Substitutions in an antibody Fv modelled against a lactoylglutathione lyase family enzyme

The starting design was an antibody Fv that laid its long CDR-H3 across the target, a catechol 2,3-dioxygenase-like lactoylglutathione lyase family enzyme from Chitinibacteraceae. All structures and binding effects reported here were computed, and none was measured.

Target: MTWTFDHVSLNASGQQEIARFFGDVLGWQPGYRPDFGFDGQWLYNGEQAAVHLLARPGTTPHVTFAHLAFRTDEAAEAVIERVRDSGYRWQAGRHPDKPAAQIFVELPGGVVLELEAPLTTPTGSPNEPTK

Starting Fv: VH: QVQLVQSGAEVKKPGASVKVSCKASGYTSTDYYMHWVRQAPGQGLEWMGTIYPYDGKTNYAQKFQGRVSMTRDTSTSTVYMELSSLRYEDTAVYYCARREGPRGVPPTPSSNQLMEYWGQGTLVTVSS VL: QSVLTQPASVSGSPGQSITISCTGTSSDIGKYGYVSWYQQHPGKAPKLMIYEDFFQASGVSSRFSGSKSGNTASLTISGLQAEDEADYYCFSLLSKSSGVFGGGTKLTVL

This is the structural model for those sequences.
Amino acid sequence: MTWTFDHVSLNASGQQEIARFFGDVLGWQPGYRPDFGFDGQWLYNGEQAAVHLLARPGTTPHVTFAHLAFRTDEAAEAVIERVRDSGYRWQAGRHPDKPAAQIFVELPGGVVLELEAPLTTPTGSPNEPTK
Amino acid sequence: QVQLVQSGAEVKKPGASVKVSCKASGYTSTDYYMHWVRQAPGQGLEWMGTIYPYDGKTNYAQKFQGRVSMTRDTSTSTVYMELSSLRYEDTAVYYCARREGPRGVPPTPSSNQLMEYWGQGTLVTVSS
Amino acid sequence: QSVLTQPASVSGSPGQSITISCTGTSSDIGKYGYVSWYQQHPGKAPKLMIYEDFFQASGVSSRFSGSKSGNTASLTISGLQAEDEADYYCFSLLSKSSGVFGGGTKLTVL
Repeated sequence: MTWTFDHVSLNASGQQEIARFFGDVLGWQPGYRPDFGFDGQWLYNGEQAAVHLLARPGTTPHVTFAHLAFRTDEAAEAVIERVRDSGYRWQAGRHPDKPAAQIFVELPGGVVLELEAPLTTPTGSPNEPTK
Repeated sequence: QVQLVQSGAEVKKPGASVKVSCKASGYTSTDYYMHWVRQAPGQGLEWMGTIYPYDGKTNYAQKFQGRVSMTRDTSTSTVYMELSSLRYEDTAVYYCARREGPRGVPPTPSSNQLMEYWGQGTLVTVSS
Repeated sequence: QSVLTQPASVSGSPGQSITISCTGTSSDIGKYGYVSWYQQHPGKAPKLMIYEDFFQASGVSSRFSGSKSGNTASLTISGLQAEDEADYYCFSLLSKSSGVFGGGTKLTVL
């Protein structure tokens, strides 16, 4: 099984000032972001959305760590089975733009991982017809 | 595993108010919405609203606007639903329900809509 | 007044398959979220069966499956058993924070 590091997520209030820092210092600009139903920004290093800002209320700049994210080509159903067997708290949901699951797992001490894996079938995604 | 324990059955007169509690035990997080759902005898499920324990923000079904109030006490992991100006048709079993999962996950619509764990229900009878 | 329409009742014989529909009044059912399905036996709290249109909840038999096409979600129960006789409700969001149940479907196993 091959896993690739995908991004770091950060909780941010006053996020325009925070995004400006990434733009000014690293050259990472906001770009395309799927509609997850909450506010945020994806900050791009070239074609990679390396940092995801998750909007928090407030105008005062404040940043905390949210989660690390990895992706795989392994079927989401198999990943979910192993995550379930781990006994850690977890949840899954569908990616808004593609036939993939986003799986969040809380490790001891509170660090959260996001695991992205394709939904391969027989259960469809929003973009695939139901059999 | 989360368990939701609700306060006991109540009998009220028309025009009164009732306040039902729902206490969570086991692993609990303030990052998941608590739903309130009622069911009149022989009728279907009716969604009443939600409270987000993290900040106490509420959303009520249009039908209950002005009569329902939901509050929480994070120190005791308890949420409350108060229904005022009671009518005979408010006789129902009232349930609290929620999902539970990792802390710090953003409150997306998909993560908030699930009613995975349910309280045992509280019968409220409105009679004269 | 639900915006999710379910048939009032369906029936089937043991061993058969049945499908319960849940149709939105708009072009996109669950437009701010996905559909979930709940089973309720008399006198008991509802039980989550299917979430996010097709994921089975923990401990739910593979005989229960969900699907969605257009503005109609479906719950399919294969290999009907007597204990499947219950009321079934779909649920979906009307907005980012407001939801609605379908009217419910009574399943009778003959």

Numbering is sequential along each chain; binder residues are marked VH or VL, and unmarked residues belong to the target. CDR-H3 covered Gly37, Phe38, Leu54, Gln91, Phe104 and Glu106. CDR-L2 rested on Ile80, Gly93, Leu119 and Thr123, with VL Asp53 forming a salt bridge to Arg94. Each design was compared with its parent, the best design up to that point.

The first design combined VH Tyr27→Phe, VH Thr108→Asp and VL Tyr34→Ile. The VH tyrosine had lain against Arg89, the VL tyrosine against Arg94, and the threonine had grazed Phe36 and Phe38. Computed binding fell sharply, and no reliable pose emerged. A carboxylate beside two phenyl rings may have been costly, but the three effects could not be separated.

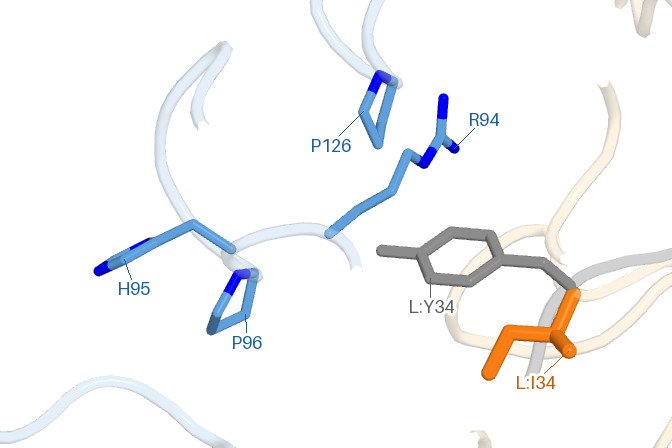
VL Tyr34→Ile overlaid on the parent's pose near Arg94 and Pro96, with the old side chain gray, the new one orange and target residues blue. Each close-up shows one of several predicted models, with close polar atoms joined by dashes; the discussion ignores those that don't recur across predictions.

VH Pro106→Gly, VH Pro109→Lys and VL Phe55→Tyr altered residues that touched, respectively, Phe38 and Leu54, Gly37, and Ile80 and Leu119. This design was predicted to bind much more weakly and could not be placed with confidence. Losing two prolines may have loosened CDR-H3, while the added hydroxyl may have suited its nonpolar surroundings poorly.

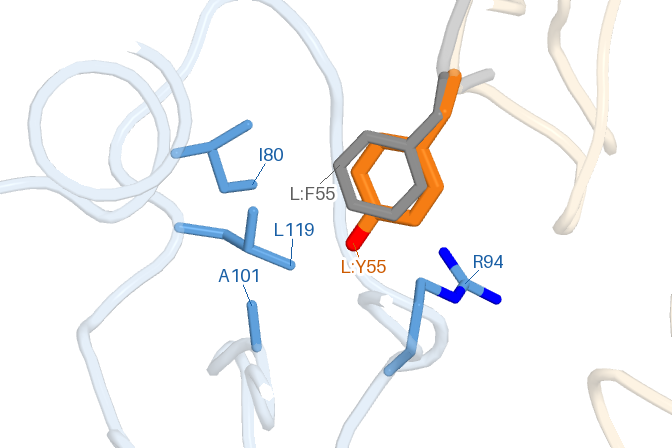
VL Phe55→Tyr overlaid on the parent's pose among Ile80, Ala101 and Leu119.

VH Tyr27→Glu, VH Tyr32→His and VL Tyr34→Ser replaced tyrosines that contacted Arg89, hydrogen-bonded to Gln91 and leaned on Arg94, respectively. Predicted binding was essentially unchanged, and the parent was retained. In a shifted pose, VH Glu27 formed a salt bridge with Arg89, but VH His32 lost the hydrogen bond and VL Ser34 only brushed Arg94. Gains and losses apparently cancelled.

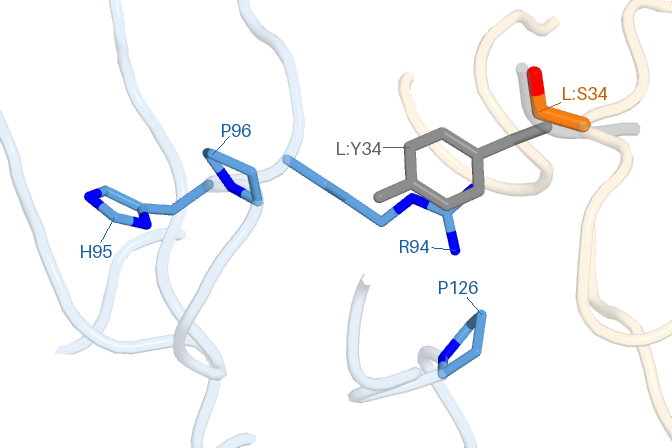
VL Tyr34→Ser beside Arg94, His95 and Pro96.

In CDR-H3, VH Glu100→Trp and VH Gly101→Trp changed residues that had scarcely reached Arg89, and VH Pro102→Leu one that sat against Gln91 and Phe104. Computed binding went up, making this the new parent. The pose shifted: VH Trp100 met Arg89 and Glu106, VH Leu102 met Glu106, and VL Tyr51 settled against Gln91. VH Trp101 made no lasting contact. Broad indole packing against arginine plausibly helped, although no substitution was tested alone.

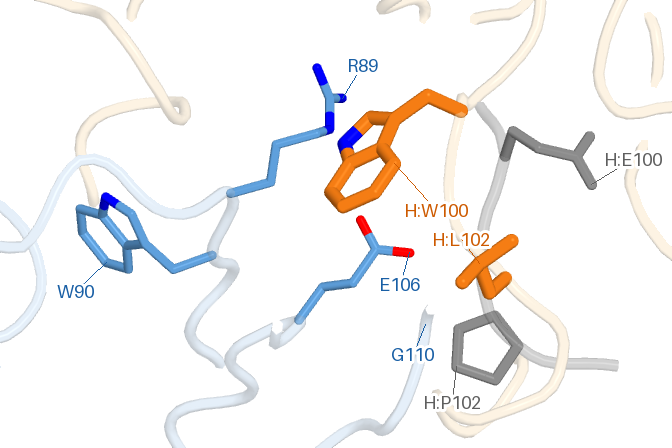
VH Pro102→Leu and VH Glu100→Trp near Arg89, Trp90 and Glu106, with the old binder overlaid on the new pose.

VH Arg103→Trp was paired with VH Leu114→Ile. The arginine had lightly touched Asn11, Arg56 and Ala66, and the leucine Gln91. The pair was predicted to bind more weakly. The tryptophan found only marginal contacts, the isoleucine none that persisted, and VH Thr108 and VH Pro109 left Phe38 and Gly37. The bulky ring may have displaced the loop.

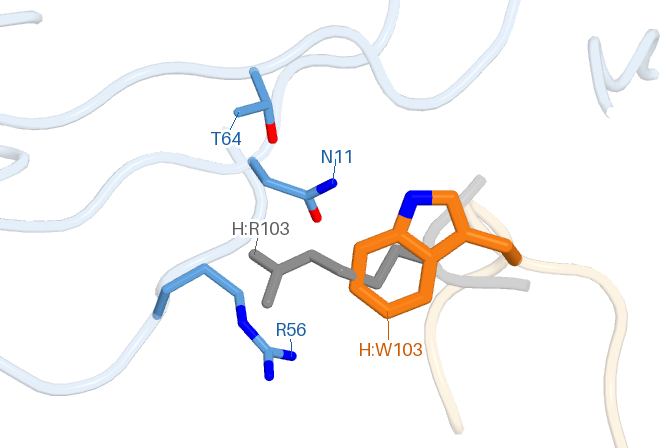
VH Arg103→Trp near Asn11, Arg56 and Thr64.

Another design carried VH Asp31→Gly, VH Leu102→Tyr and VL Tyr51→Phe. The aspartate had formed a salt bridge with Arg56, and the leucine had contacted Glu106. The framework tyrosine had covered Gln91 and Ala92, hydrogen-bonding to the latter's backbone. Computed binding dropped steeply, with no dependable pose. Removing two polar anchors at once was a plausible cause, as was crowding at VH position 102.

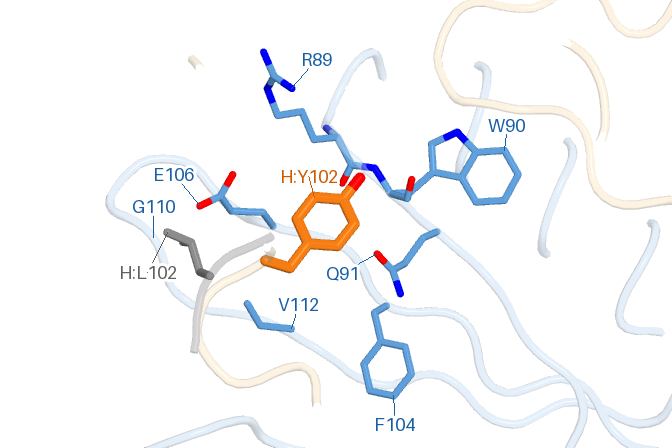
VH Leu102→Tyr near Gln91, Phe104 and Glu106.

In CDR-L2, VL Phe54→Leu and VL Gln56→Arg replaced a ring lying on Arg94 and Thr123 and an amide hydrogen-bonded to Arg84. The design was predicted to bind more tightly, and both substitutions were carried forward. The leucine made only light contacts. VL Arg56 formed a salt bridge with Glu81, which may have outweighed its proximity to the similarly charged Arg84.

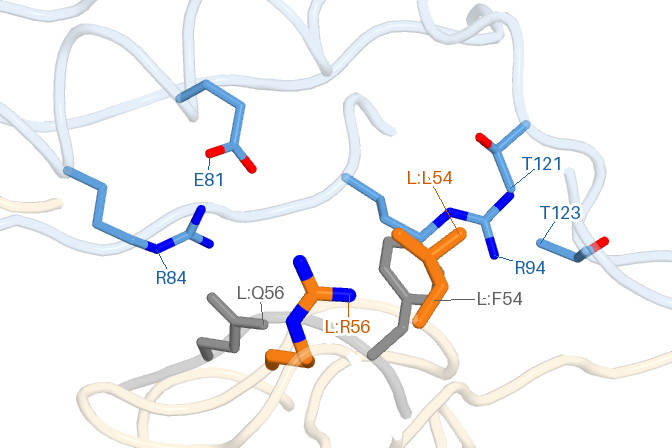
VL Phe54→Leu and VL Gln56→Arg with Glu81, Arg84, Arg94 and Thr123.

VH Pro107→Ile and VH Thr108→Val changed two neighbors that both rested on Phe38. Predicted binding was much weaker. The valine reached Phe36 as well as Phe38, but the isoleucine largely lost contact. Extra hydrophobic surface apparently could not replace the loop shape set by the proline or the threonine hydroxyl.

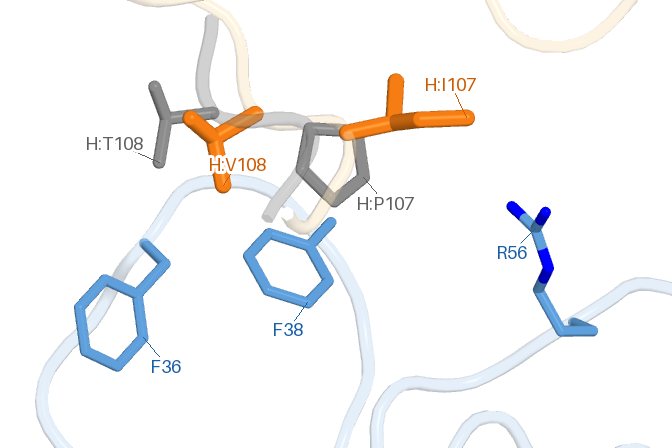
VH Thr108→Val and VH Pro107→Ile beside Phe36, Phe38 and Arg56.

VH Arg99→Tyr and VH Trp100→Tyr replaced a hydrogen-bond partner of Gln91 and an indole now spanning Arg89 and Trp90. Computed binding went down markedly. VH Tyr99 still bonded to Gln91, but VH Tyr100 retained only Arg89, and VL Lys96 left Gly37. The smaller ring may have contributed, though these modest changes did not explain so large a decline.

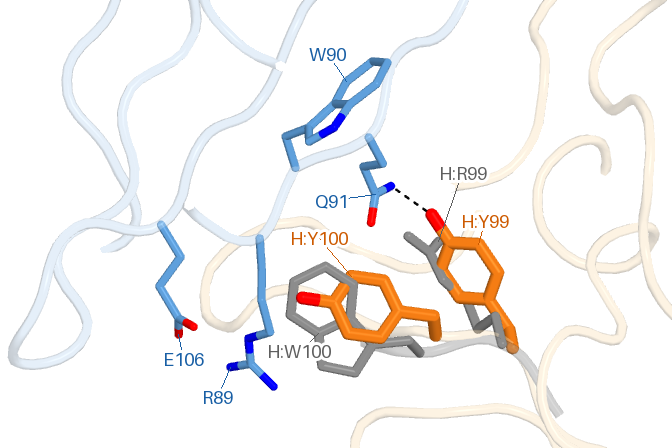
VH Trp100→Tyr and VH Arg99→Tyr near Arg89, Trp90 and Gln91.

VH Trp100→Gly removed the same indole, while VH Gly104→Met enlarged a residue whose backbone bonded to His67. The result was predicted to bind more weakly. The pose moved, and VH Trp101 took over Arg89 and Trp90, perhaps cushioning the loss. The methionine made only glancing contacts, and the bonds to His67 and Gln91 disappeared, suggesting that the loop fitted better with glycine at VH position 104.

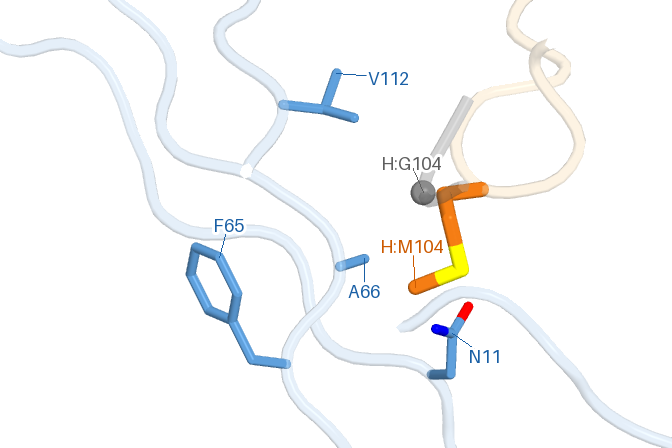
VH Gly104→Met among Asn11, Phe65, Ala66 and Val112.

VH Pro53→Tyr, VH Ser111→Ala and VH Gln113→Phe involved residues with little target contact; only the serine grazed Gln91. Computed binding rose, and this design became the parent. The new side chains added no contacts, but the VH Arg103 backbone gained hydrogen bonds to Asn11 and Arg56, and VL Leu54 closed onto Thr123. The benefit was probably indirect, through loop conformation.

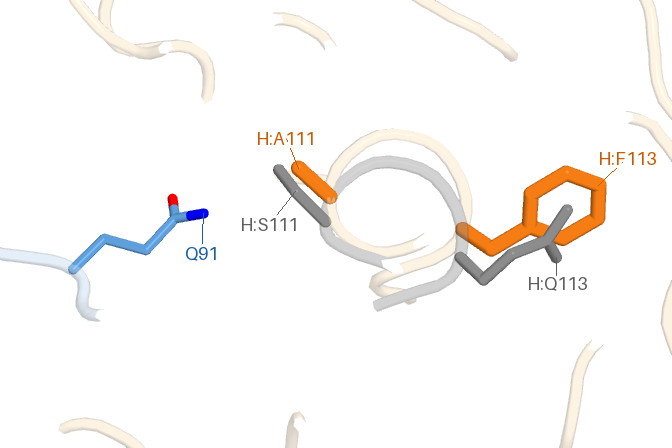
VH Ser111→Ala and VH Gln113→Phe shown with Gln91.

VH Thr108→Ser, VH Pro109→Leu and VL Leu54→Tyr altered contacts with Phe38, with Gly37, and with Arg94, Leu119 and Thr123, respectively. Much weaker binding was predicted. Both new VH residues barely reached the target, the tyrosine lost Thr123, and the VH Arg103 backbone bonds vanished. Disturbing this stretch of CDR-H3 may have unseated the rest of the loop.

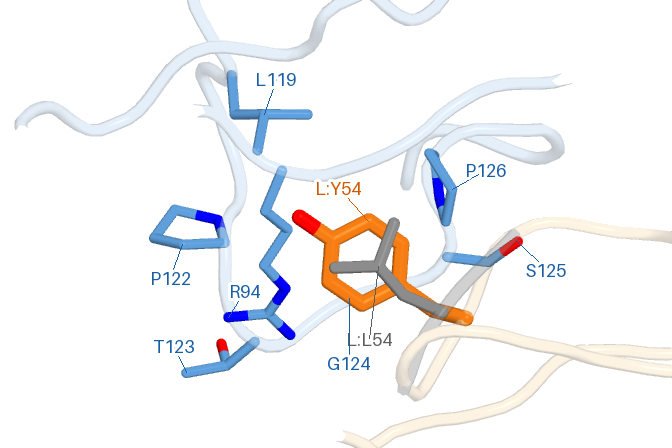
VL Leu54→Tyr near Arg94, Leu119 and Thr123.

VH Asp31→Asn, VH Tyr54→Phe and VL Arg56→Tyr changed the salt-bridge partner of target Arg56, a ring on Pro57, and an arginine close to Arg84. Computed binding went down. VH Phe54 stayed on Pro57, and VL Tyr56 hydrogen-bonded to Glu81 and Arg84, but VH Asn31 lost contact and VL Leu54 left Thr123. The missing salt bridge may have outweighed the new bonds.

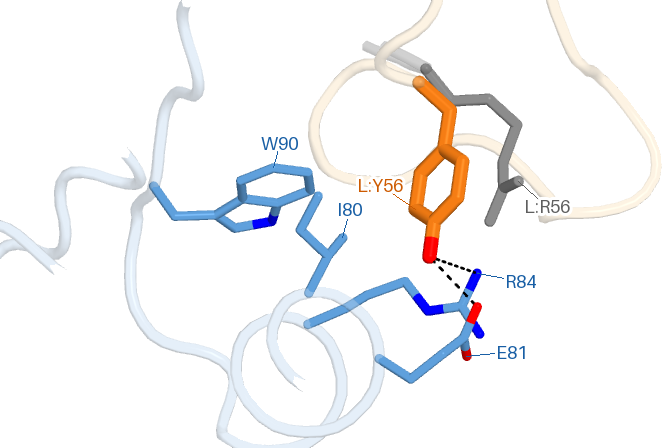
VL Arg56→Tyr among Glu81, Arg84 and Trp90.

VH Leu102→Val, VL Tyr34→Arg and VL Lys96→Ser replaced residues lying against Glu106, Arg94 and Gly37, respectively. Predicted binding stayed about level, so the parent stood. The valine kept Glu106, VL Arg34 packed against Arg94 despite their like charges, and the serine lost Gly37. These positions appeared fairly tolerant.

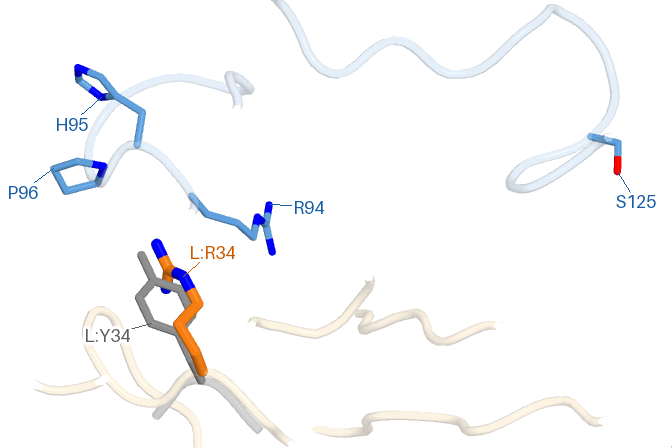
VL Tyr34→Arg beside Arg94, His95 and Pro96.

The best design overall carried VH Pro53→Tyr, Glu100→Trp, Gly101→Trp, Pro102→Leu, Ser111→Ala and Gln113→Phe, together with VL Phe54→Leu and Gln56→Arg. It was predicted to bind far more tightly than the starting Fv, with a confidently modelled interface.

Final Fv: VH: QVQLVQSGAEVKKPGASVKVSCKASGYTSTDYYMHWVRQAPGQGLEWMGTIYYYDGKTNYAQKFQGRVSMTRDTSTSTVYMELSSLRYEDTAVYYCARRWWLRGVPPTPSANFLMEYWGQGTLVTVSS VL: QSVLTQPASVSGSPGQSITISCTGTSSDIGKYGYVSWYQQHPGKAPKLMIYEDLFRASGVSSRFSGSKSGNTASLTISGLQAEDEADYYCFSLLSKSSGVFGGGTKLTVL

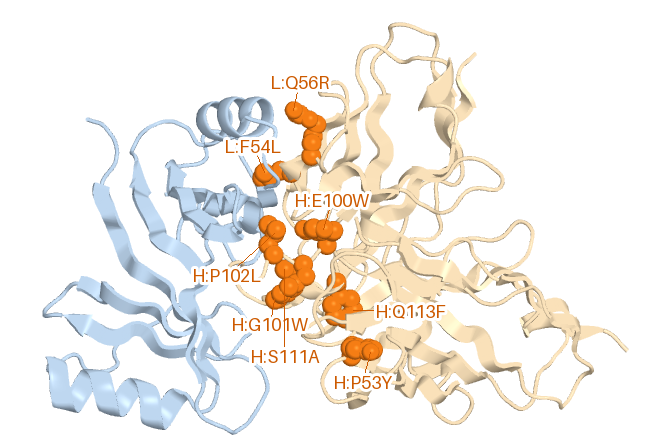
The final complex, with the target pale blue, the binder pale orange and side chains that differ from the start as orange spheres.

The predictions favored a CDR-H3 whose backbone, at VH positions 103 to 105, bonded to Asn11, Arg56 and His67, followed by a Pro-Pro-Thr-Pro segment over Gly37 and Phe38. They also favored tryptophan at VH 100 against Arg89, an aliphatic residue at VH 102 against Glu106, and aspartates at VH 31 and VL 53 facing target Arg56 and Arg94. On the light chain, the best design placed VL Tyr51 on Ala92, VL Leu54 beside Thr123 and VL Phe55 against Ile80 and Ala101. VL Arg56 remained, although its salt bridge to Glu81 did not persist.

Because substitutions were always made in groups, these preferences remained inferences. The changes to avoid, judging by computed binding, were altering VH 106 to 109, adding bulk at VH 103 or 104, shrinking VH Trp100 and removing the charge of VH Asp31.